Client: The site mixes positive charges, exposed aromatic rings and small polar groups. How does an antibody satisfy them all? The target is the Ssb-like OB-fold domain of a single-stranded DNA binding protein.

Target: MTIEDAKNQRSDITLQGTIEEKGEPRTVNTKYGETQVCDSYLKDETGRIKLTLWGEDIEKVKNGDTVSIQGAYTTTFRNEVQLNVPKKNGKLEVISN

Starting antibody Fv: VH: QVQLQHSGGGLEQPGGSLRISCAASGFTSSNYDDSWVRQAPGKGLQWVSTILSSDGSTHYADSVRGRFTVSRDTSKNMVYLQMNSLRVEDTALYYCVKEDPFEDFWGQGTLVTVSS VL: DIQMTQSPATLSVSPGETVTLSCRASQSVGNGVAWYRHKAGQAPMILVSGLYPEASGAPARFSGSGYGTEFTLTITSLQSEDFAVYYCLQIYTNFETFGQGTKVEVK

Modelled complex:
């Protein structure tokens, strides 16, 4: 699906796109303990979506990488849709650099 | 350790002005929005205003729009609420809040009393 | 403006009971709702958030559910510190809206 499609879907999101504007990691507390998050954007021909990078996924990707995402979900905060890849049942892979 | 420290509360007359402040320490990121939330005596929580981290835009509850101004000084890690044309119904405990999609942090609150 | 309506206004229960609190939004707010417990003399404490479903808010006895306009907070095995006022909050927009609160008091 495209990024524009994903913005209207709650969960079970599968898409591809290019990483841009990867920010700095920061530590947050979760129900599984402390972990890192990092803001980024995922872009395709239809637009872009904020992508939160979690834990080990942060070091997998750099700006300009094309990634494949499976099992993602969206949240909305302050009128902005965000894409998240959960550790359980989600997957983020670099497919070209 | 993150902390939010309030200052500037007190007693003021209707029609007067007051500035309250919130000092942040221990934060390693500037990705948080800054909000003010208040609770009048015997009432529930009420959102007052927010300044966004993304673009610095400001947003206000209808009851305070045009009278209150939220601002921040990132070099000093300070958030301010300038309260003008104060009314008795602005009497409340005012909390500063830092928030993003993942977590929030609350100060202890500062009391603003508006009475004759 | 988005209105958040909580029910019931007051709930009288005994320690150890399980309770469910409700919050209804006047229009869809997706998963942009958080729940807070507010005890007198303390800052509000976030319990659960639909914005980050993997976050740990508070003790495991608190769980939230809902999407769109209907949201619930479930508290299992009520403890003494749980007799307090509970608020739902939407942060789906740039304007935040608290519900009016549900007071949970000892029967």
């Amino acid at each position: 699906m495209t990024i524009e499609d994903a913005k209207n879907q709650r969960s079970d999101i599968t898409l591809q796109g290019t990483i841009e504007e990867k920010g700095e990691p920061r530590t947050v507390n979760t129900k599984y303990g402390e972990t890192q998050v990092c803001d980024s954007y995922l872009k395709d021909e239809t637009g872009r979506i904020k992508l939160t990078l979690w834990g080990e996924d942060i070091e997998k990707v750099k700006n300009g990488d094309t990634v494949s995402i499976q099992g993602a979900y969206t949240t909305t905060f302050r009128n902005e849709v965000q894409l998240n890849v959960p550790k359980k049942n989600g997957k983020l892979e670099v497919i070209s650099n | 350790q993150v902390q939010l420290q309030h200052s500037g509360g007190g007693l003021e007359q209707p029609g007067g002005s007051l500035r309250i402040s919130c000092a942040a320490s221990g934060f390693t990121s500037s990705n948080y929005d800054d909000s003010w939330v208040r609770q009048a005596p015997g009432k529930g929580l009420q959102w007052v205003s927010t300044i966004l981290s993304s673009d610095g835009s400001t947003h206000y509850a209808d009851s305070v729009r045009g009278r209150f101004t939220v601002s921040r000084d990132t070099s000093k890690n300070m958030v301010y609420l300038q309260m003008n044309s104060l009314r008795v119904e602005d009497t409340a405990l005012y909390y500063c809040v830092k928030e993003d999609p993942f977590e929030d942090f609350w100060g202890q609150g500062t009391l603003v009393t508006v009475s004759s | 403006d988005i209105q958040m309506t909580q029910s019931p206004a007051t709930l009288s229960v005994s320690p150890g009971e399980t309770v469910t609190l409700s919050c209804r939004a006047s229009q869809s707010v997706g998963n942009g709702v958080a729940w807070y417990r507010h005890k007198a003399g303390q800052a509000p404490m976030i319990l659960v958030s639909g914005l980050y479903p993997e976050a740990s808010g508070a003790p495991a006895r608190f769980s939230g559910s809902g999407y769109g306009t209907e949201f619930t907070l479930t508290i299992t095995s009520l403890q003494s510190e749980d007799f307090a006022v509970y608020y739902c909050l939407q942060i789906y927009t740039n304007f935040e809206t608290f519900g009016q609160g549900t007071k949970v008091e000892v029967k």

Consultant: Every structure and binding effect here comes from computation, not experiment. Numbering is sequential along each chain; H: marks the heavy chain, L: the light, and unprefixed residues are the target's.

Client: H:Asn31 grazes Arg26 and Asp39, and H:Asp33 forms a salt bridge with Arg78. Does H:Asn31→Asp with H:Asp33→Ser bind better or worse than the start?

Consultant: Worse; predicted binding drops, so the start remains the running best. H:Ser33 offers Arg78 only a hydrogen bond, and H:Asp31 sits near the similarly charged Asp39. Either could hurt.

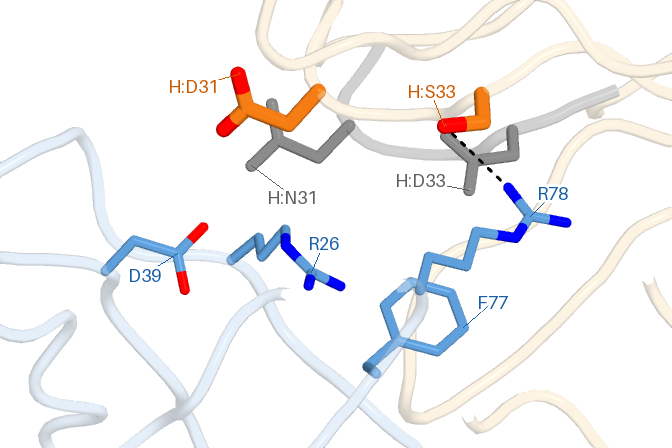
H:Asn31→Asp and H:Asp33→Ser near Arg26, Asp39 and Arg78, with old side chains gray, new ones orange and target residues blue. Each close-up shows one of several predicted models, with close polar atoms joined by dashes; the description keeps to bonds found in a majority of the models.

Client: L:Pro53 rests on Tyr73, and L:Ser56 brushes Thr30. True or false: L:Pro53→Tyr with L:Ser56→Tyr strengthens binding.

Consultant: False; predicted binding is essentially unchanged. L:Tyr56 gains a backbone hydrogen bond with Lys31, but L:Tyr53 leaves Tyr73, perhaps an even trade.

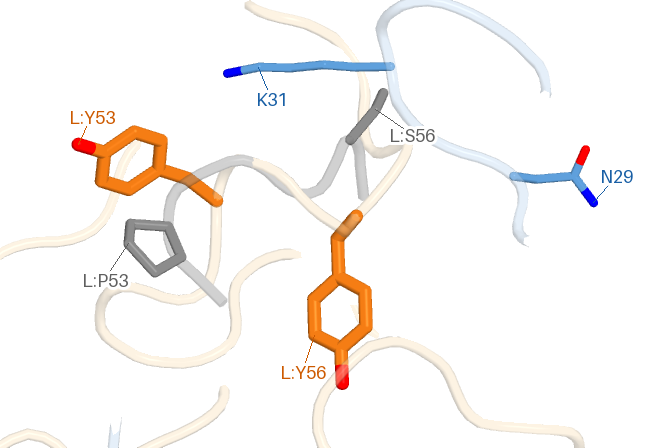
L:Pro53→Tyr and L:Ser56→Tyr near Asn29 and Lys31, with the old binder overlaid on the new pose.

Client: H:Glu99 pairs with Arg78, and L:Tyr52 lies against Thr30 and Trp54. Is the target bound less tightly after H:Glu99→Asp with L:Tyr52→Trp?

Consultant: No, more tightly in the prediction, making this the running best. H:Asp99 keeps the salt bridge, L:Trp52 meets Trp54, and H:Glu103 now pairs with Arg26. H:Asp33 and H:Thr50 press against Arg78, so the shorter acid may allow a closer fit.

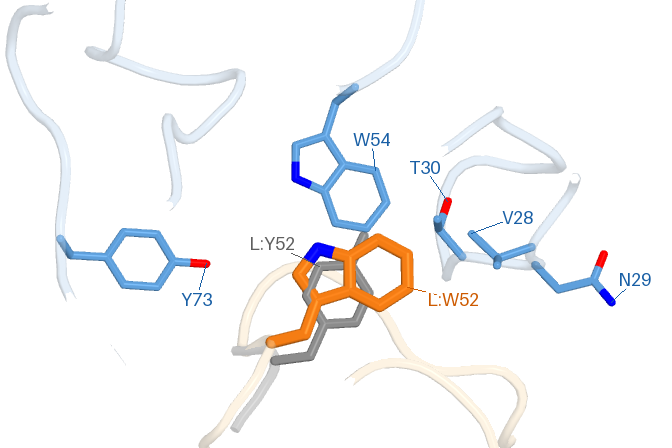
L:Tyr52→Trp beside Val28, Thr30 and Trp54.

Client: H:Glu103 contacts Arg26 and Val28; L:Ile91 touches Phe77 and the Arg78 backbone. What is your verdict on H:Glu103→Gln with L:Ile91→Leu?

Consultant: Neutral; computed binding is flat. L:Leu91 repeats isoleucine's contacts. H:Gln103 trades the Arg26 salt bridge for a hydrogen bond to the Thr27 backbone, which may compensate.

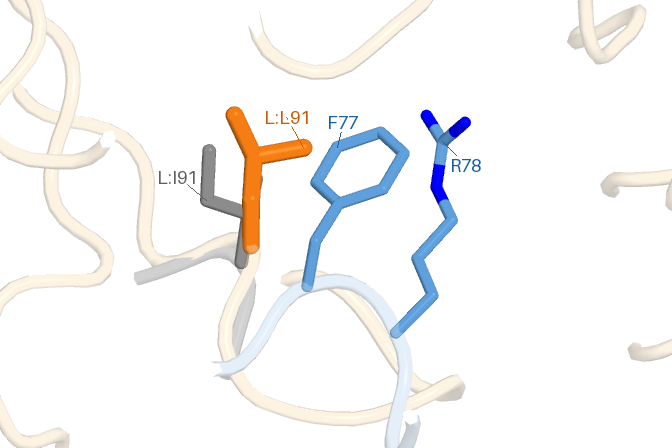
L:Ile91→Leu beside Phe77 and Arg78.

Client: L:Asn31 touches Thr75 and hydrogen-bonds to the Thr74 backbone; L:Glu96 pairs with Arg78. Is L:Asn31→Asp with L:Glu96→Asp worth keeping?

Consultant: Yes, predicted binding improves, and it becomes the running best. L:Asp31 swaps its hydrogen bond for a salt bridge with Arg10, while L:Asp96 still holds Arg78. The added charge pair may help, though neither mutation is isolated.

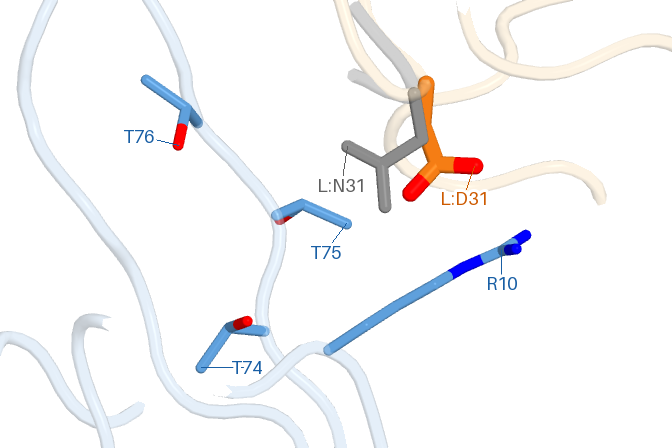
L:Asn31→Asp near Arg10, Thr74 and Thr75.

Client: H:Phe102 covers Thr52 and Trp54, and L:Gly32 has no stable contact. L:Trp52 touches Val28, Thr30 and Trp54; L:Glu54 meets Tyr32 and the Lys31 backbone. Should I order the variant combining H:Phe102→Val, L:Gly32→Ser, L:Trp52→Tyr and L:Glu54→Asp?

Consultant: Predicted binding improves, so this is the new running best. H:Val102 touches Val28 and Trp54, perhaps leaving room for L:Tyr52, which hydrogen-bonds to Thr52, Gln82 and Asn84. L:Ser32 bonds to the Thr76 backbone, and L:Asp54 adds a salt bridge with Lys31. The credit belongs to the set.

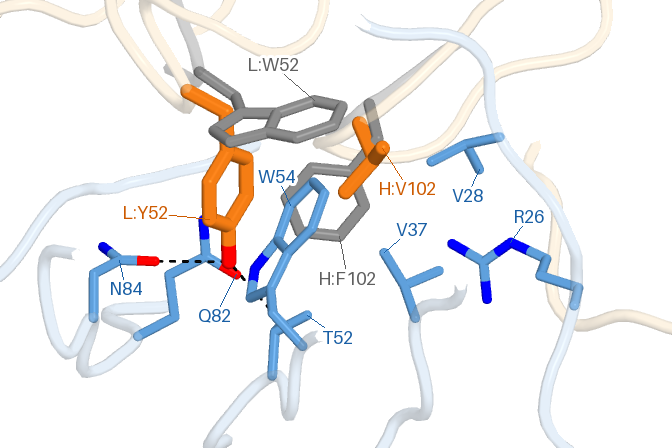
L:Trp52→Tyr and H:Phe102→Val among Val28, Thr52, Trp54, Gln82 and Asn84.

Client: L:Asp54 holds Lys31 and Tyr32, while L:Ala55 skims Asn29, Thr30 and Trp54. True or false: L:Asp54→Glu with L:Ala55→Leu strengthens binding.

Consultant: False; modelled binding hardly moves. L:Glu54 abandons Lys31 for Tyr73 and Pro86. L:Leu55 nestles against Thr30, Tyr32 and Trp54 and bonds to the Lys31 backbone, suggesting this loop has comparable alternative fits.

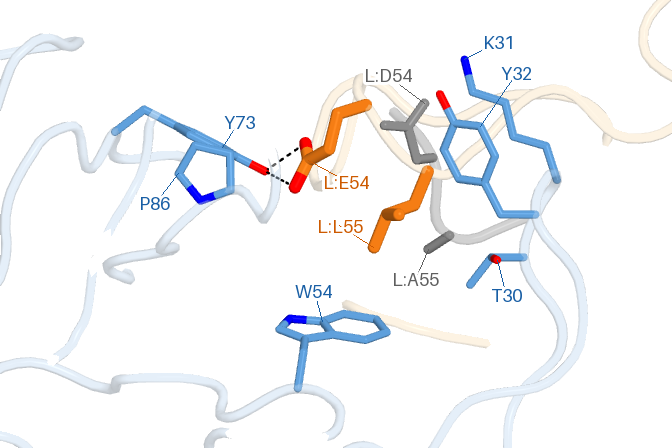
L:Asp54→Glu and L:Ala55→Leu near Lys31, Tyr32, Trp54 and Tyr73, with the old binder overlaid on the new pose.

Client: L:Tyr52 contacts Thr52, Trp54, Gln82 and Asn84; L:Ser56 bonds to the Lys31 backbone. Does L:Tyr52→Arg with L:Ser56→Asp loosen binding?

Consultant: No, predicted binding is about equally tight. L:Asp56 keeps the backbone bond, but L:Arg52 finds no lasting partner. The contacts don't explain why losing tyrosine's network costs so little.

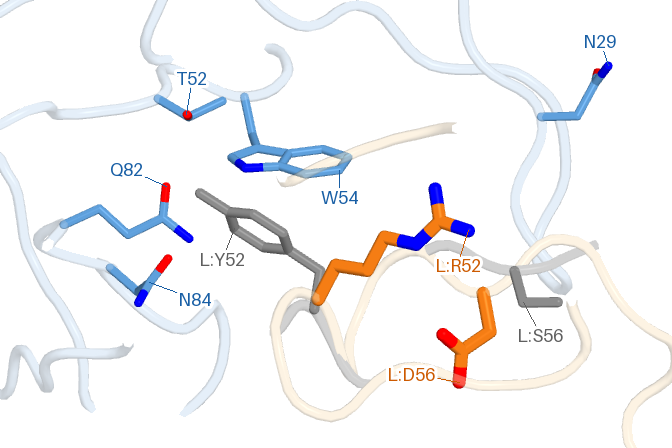
L:Tyr52→Arg and L:Ser56→Asp near Asn29, Thr52, Trp54, Gln82 and Asn84.

Client: H:Asp100 pairs with Arg26, and L:Asn94 touches Asn79. How do you judge H:Asp100→Tyr with L:Asn94→Met?

Consultant: Unfavourable; predicted binding goes down. H:Tyr100 lies against Arg26 and Val37 and hydrogen-bonds to Asp39, probably a poor exchange for the salt bridge. L:Met94 reaches Arg78 while H:Thr50 and H:Leu52 lose it, so crowding may contribute.

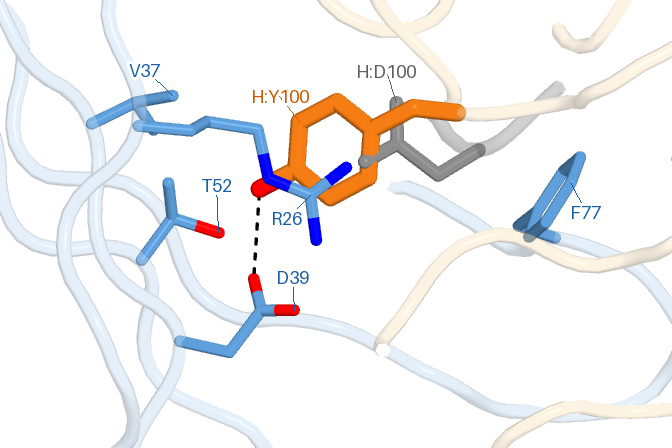
H:Asp100→Tyr beside Arg26, Val37 and Asp39.

Client: H:Thr50 sits against Arg78; L:Ile91 still touches Phe77 and the Arg78 backbone. Is H:Thr50→Lys with L:Ile91→Leu worth adopting?

Consultant: No, predicted binding declines sharply. H:Lys50 puts a positive charge beside Arg78. L:Leu91 preserves its contacts and was tolerated earlier, so repulsion from the lysine is the likely cause.

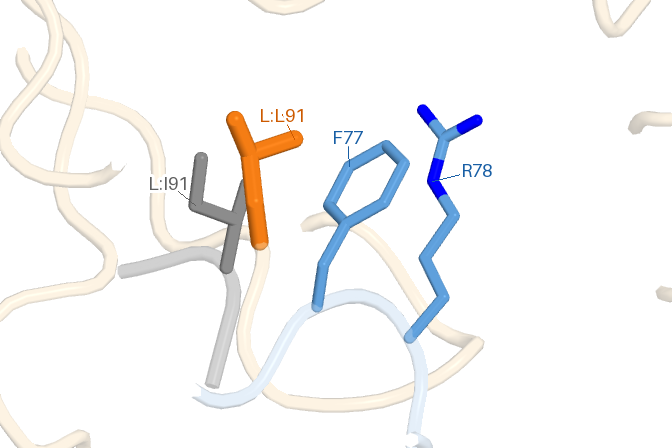
L:Ile91→Leu next to Phe77 and Arg78.

Client: H:Ser35 just reaches Arg78, and H:Pro101 rests on Phe77 and Gln82. Would H:Ser35→Tyr with H:Pro101→Leu bind better or worse?

Consultant: Far worse, by prediction. H:Tyr35 presses on Arg78 as H:Thr50 loses contact, H:Leu101 keeps only Phe77, and the H:Glu103 bridge to Arg26 disappears. The ring may crowd the arginine, or the loop may need proline's rigidity.

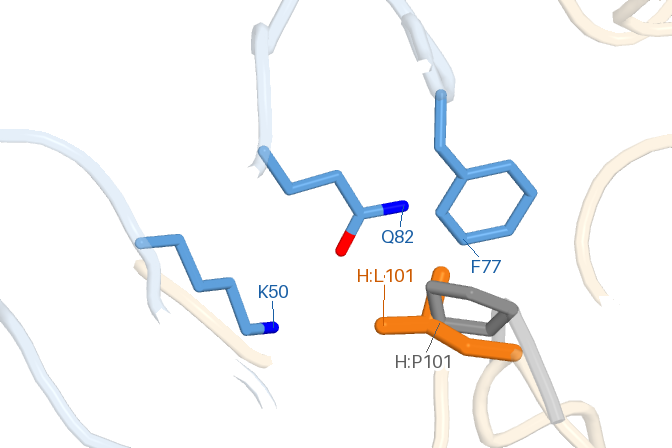
H:Pro101→Leu near Lys50, Phe77 and Gln82.

Client: H:Asp99 and L:Asp96 pair with Arg78, H:Val102 touches Val28 and Trp54, and L:Asp54 holds Lys31 and Tyr32. True or false: combining H:Asp99→Ile, H:Val102→Phe, L:Asp54→Glu and L:Asp96→Ser strengthens binding.

Consultant: False; computed binding weakens. H:Ile99 scarcely reaches Arg78, L:Ser96 only hydrogen-bonds to it, and L:Glu54 loses Lys31. H:Phe102 takes over Thr52 from L:Tyr52. Stripping charge from around Arg78 is my main suspect.

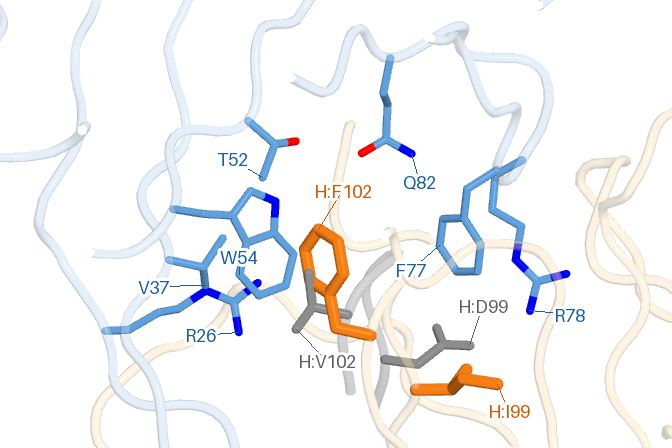
H:Val102→Phe and H:Asp99→Ile near Thr52, Trp54, Phe77 and Arg78.

Client: H:Ser35 lies at the edge of Arg78, and L:Leu51 touches Thr75 and Phe77. Is binding less tight after H:Ser35→Val with L:Leu51→Tyr?

Consultant: No, it is predicted to be much the same. H:Val35 stays peripheral. L:Tyr51 keeps leucine's contacts and adds a backbone hydrogen bond to Thr75, perhaps offset by L:Tyr92 losing its own to Arg78.

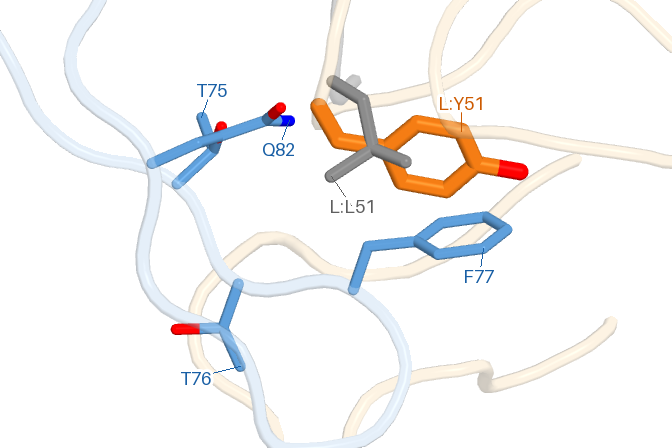
L:Leu51→Tyr beside Thr75 and Phe77.

Client: L:Tyr52 spans Thr52, Trp54, Gln82 and Asn84; L:Ile91 meets Phe77 and the Arg78 backbone. What is the verdict on L:Tyr52→His with L:Ile91→Glu?

Consultant: Neutral; predicted binding holds level. L:His52 retains all those partners except Thr52. L:Glu91 keeps isoleucine's contacts and adds a salt bridge with Arg78, which may already have enough acidic neighbours.

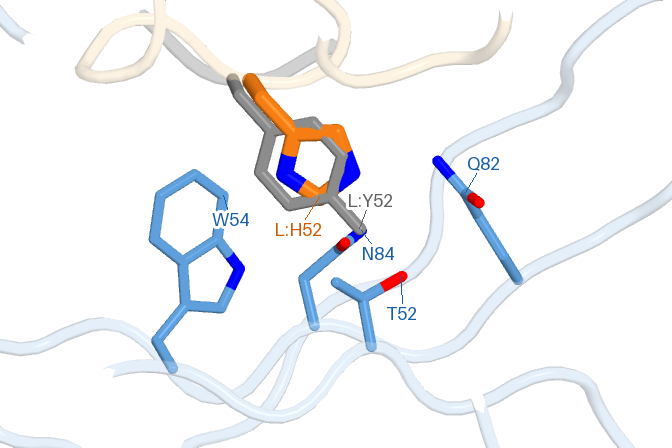
L:Tyr52→His among Thr52, Trp54, Gln82 and Asn84.

Client: L:Tyr52 hydrogen-bonds to Thr52, Gln82 and Asn84, and L:Asp54 pairs with Lys31. Is L:Tyr52→Phe with L:Asp54→Glu worth keeping?

Consultant: Not especially; predicted binding barely changes. L:Phe52 fills the same place without hydrogen bonds, and L:Glu54 switches to Tyr73. Neither the hydroxyl nor the Lys31 salt bridge appears essential.

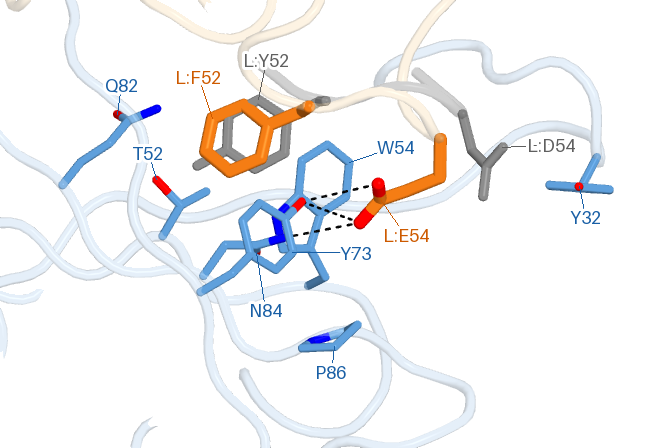
L:Tyr52→Phe and L:Asp54→Glu near Tyr32, Trp54, Tyr73, Gln82 and Asn84.

Client: Which design comes out best overall?

Consultant: The one carrying H:Glu99→Asp, H:Phe102→Val, L:Asn31→Asp, L:Gly32→Ser, L:Glu54→Asp and L:Glu96→Asp, with L:Tyr52 restored. It is predicted to bind far better than the start, with a confidently modelled interface, although the L:Asp31 bridge to Arg10 does not persist.

Final sequence: VH: QVQLQHSGGGLEQPGGSLRISCAASGFTSSNYDDSWVRQAPGKGLQWVSTILSSDGSTHYADSVRGRFTVSRDTSKNMVYLQMNSLRVEDTALYYCVKDDPVEDFWGQGTLVTVSS VL: DIQMTQSPATLSVSPGETVTLSCRASQSVGDSVAWYRHKAGQAPMILVSGLYPDASGAPARFSGSGYGTEFTLTITSLQSEDFAVYYCLQIYTNFDTFGQGTKVEVK

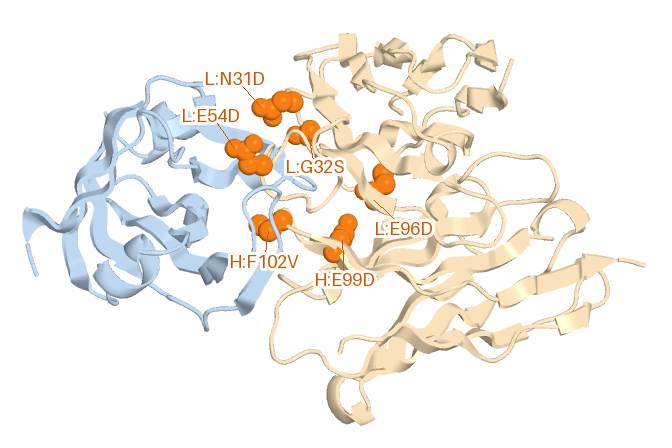
The final complex, with the target pale blue, the binder pale orange and side chains differing from the start as orange spheres.

Client: What does this target want from a binder?

Consultant: The predictions favor acids around its arginines: H:Asp33, H:Asp99 and L:Asp96 at Arg78, and H:Asp100 at Arg26, where H:Glu103 seems more replaceable. They favor compact nonpolar residues against the aromatics, with H:Pro101 on Phe77 and H:Val102 on Trp54. Backbone hydrogen bonds from L:Ile91 and L:Tyr92 line the Arg78 loop, and L:Ser32 bonds to Thr76. Light-chain positions 51 to 56 tolerate varied side chains.

Above all, avoid positive charge beside Arg78. Also be wary of removing its acidic partners, crowding it with bulky groups, replacing H:Asp100 or H:Pro101, or placing an acid next to Asp39. These warnings are inferences, since each mutation came with others.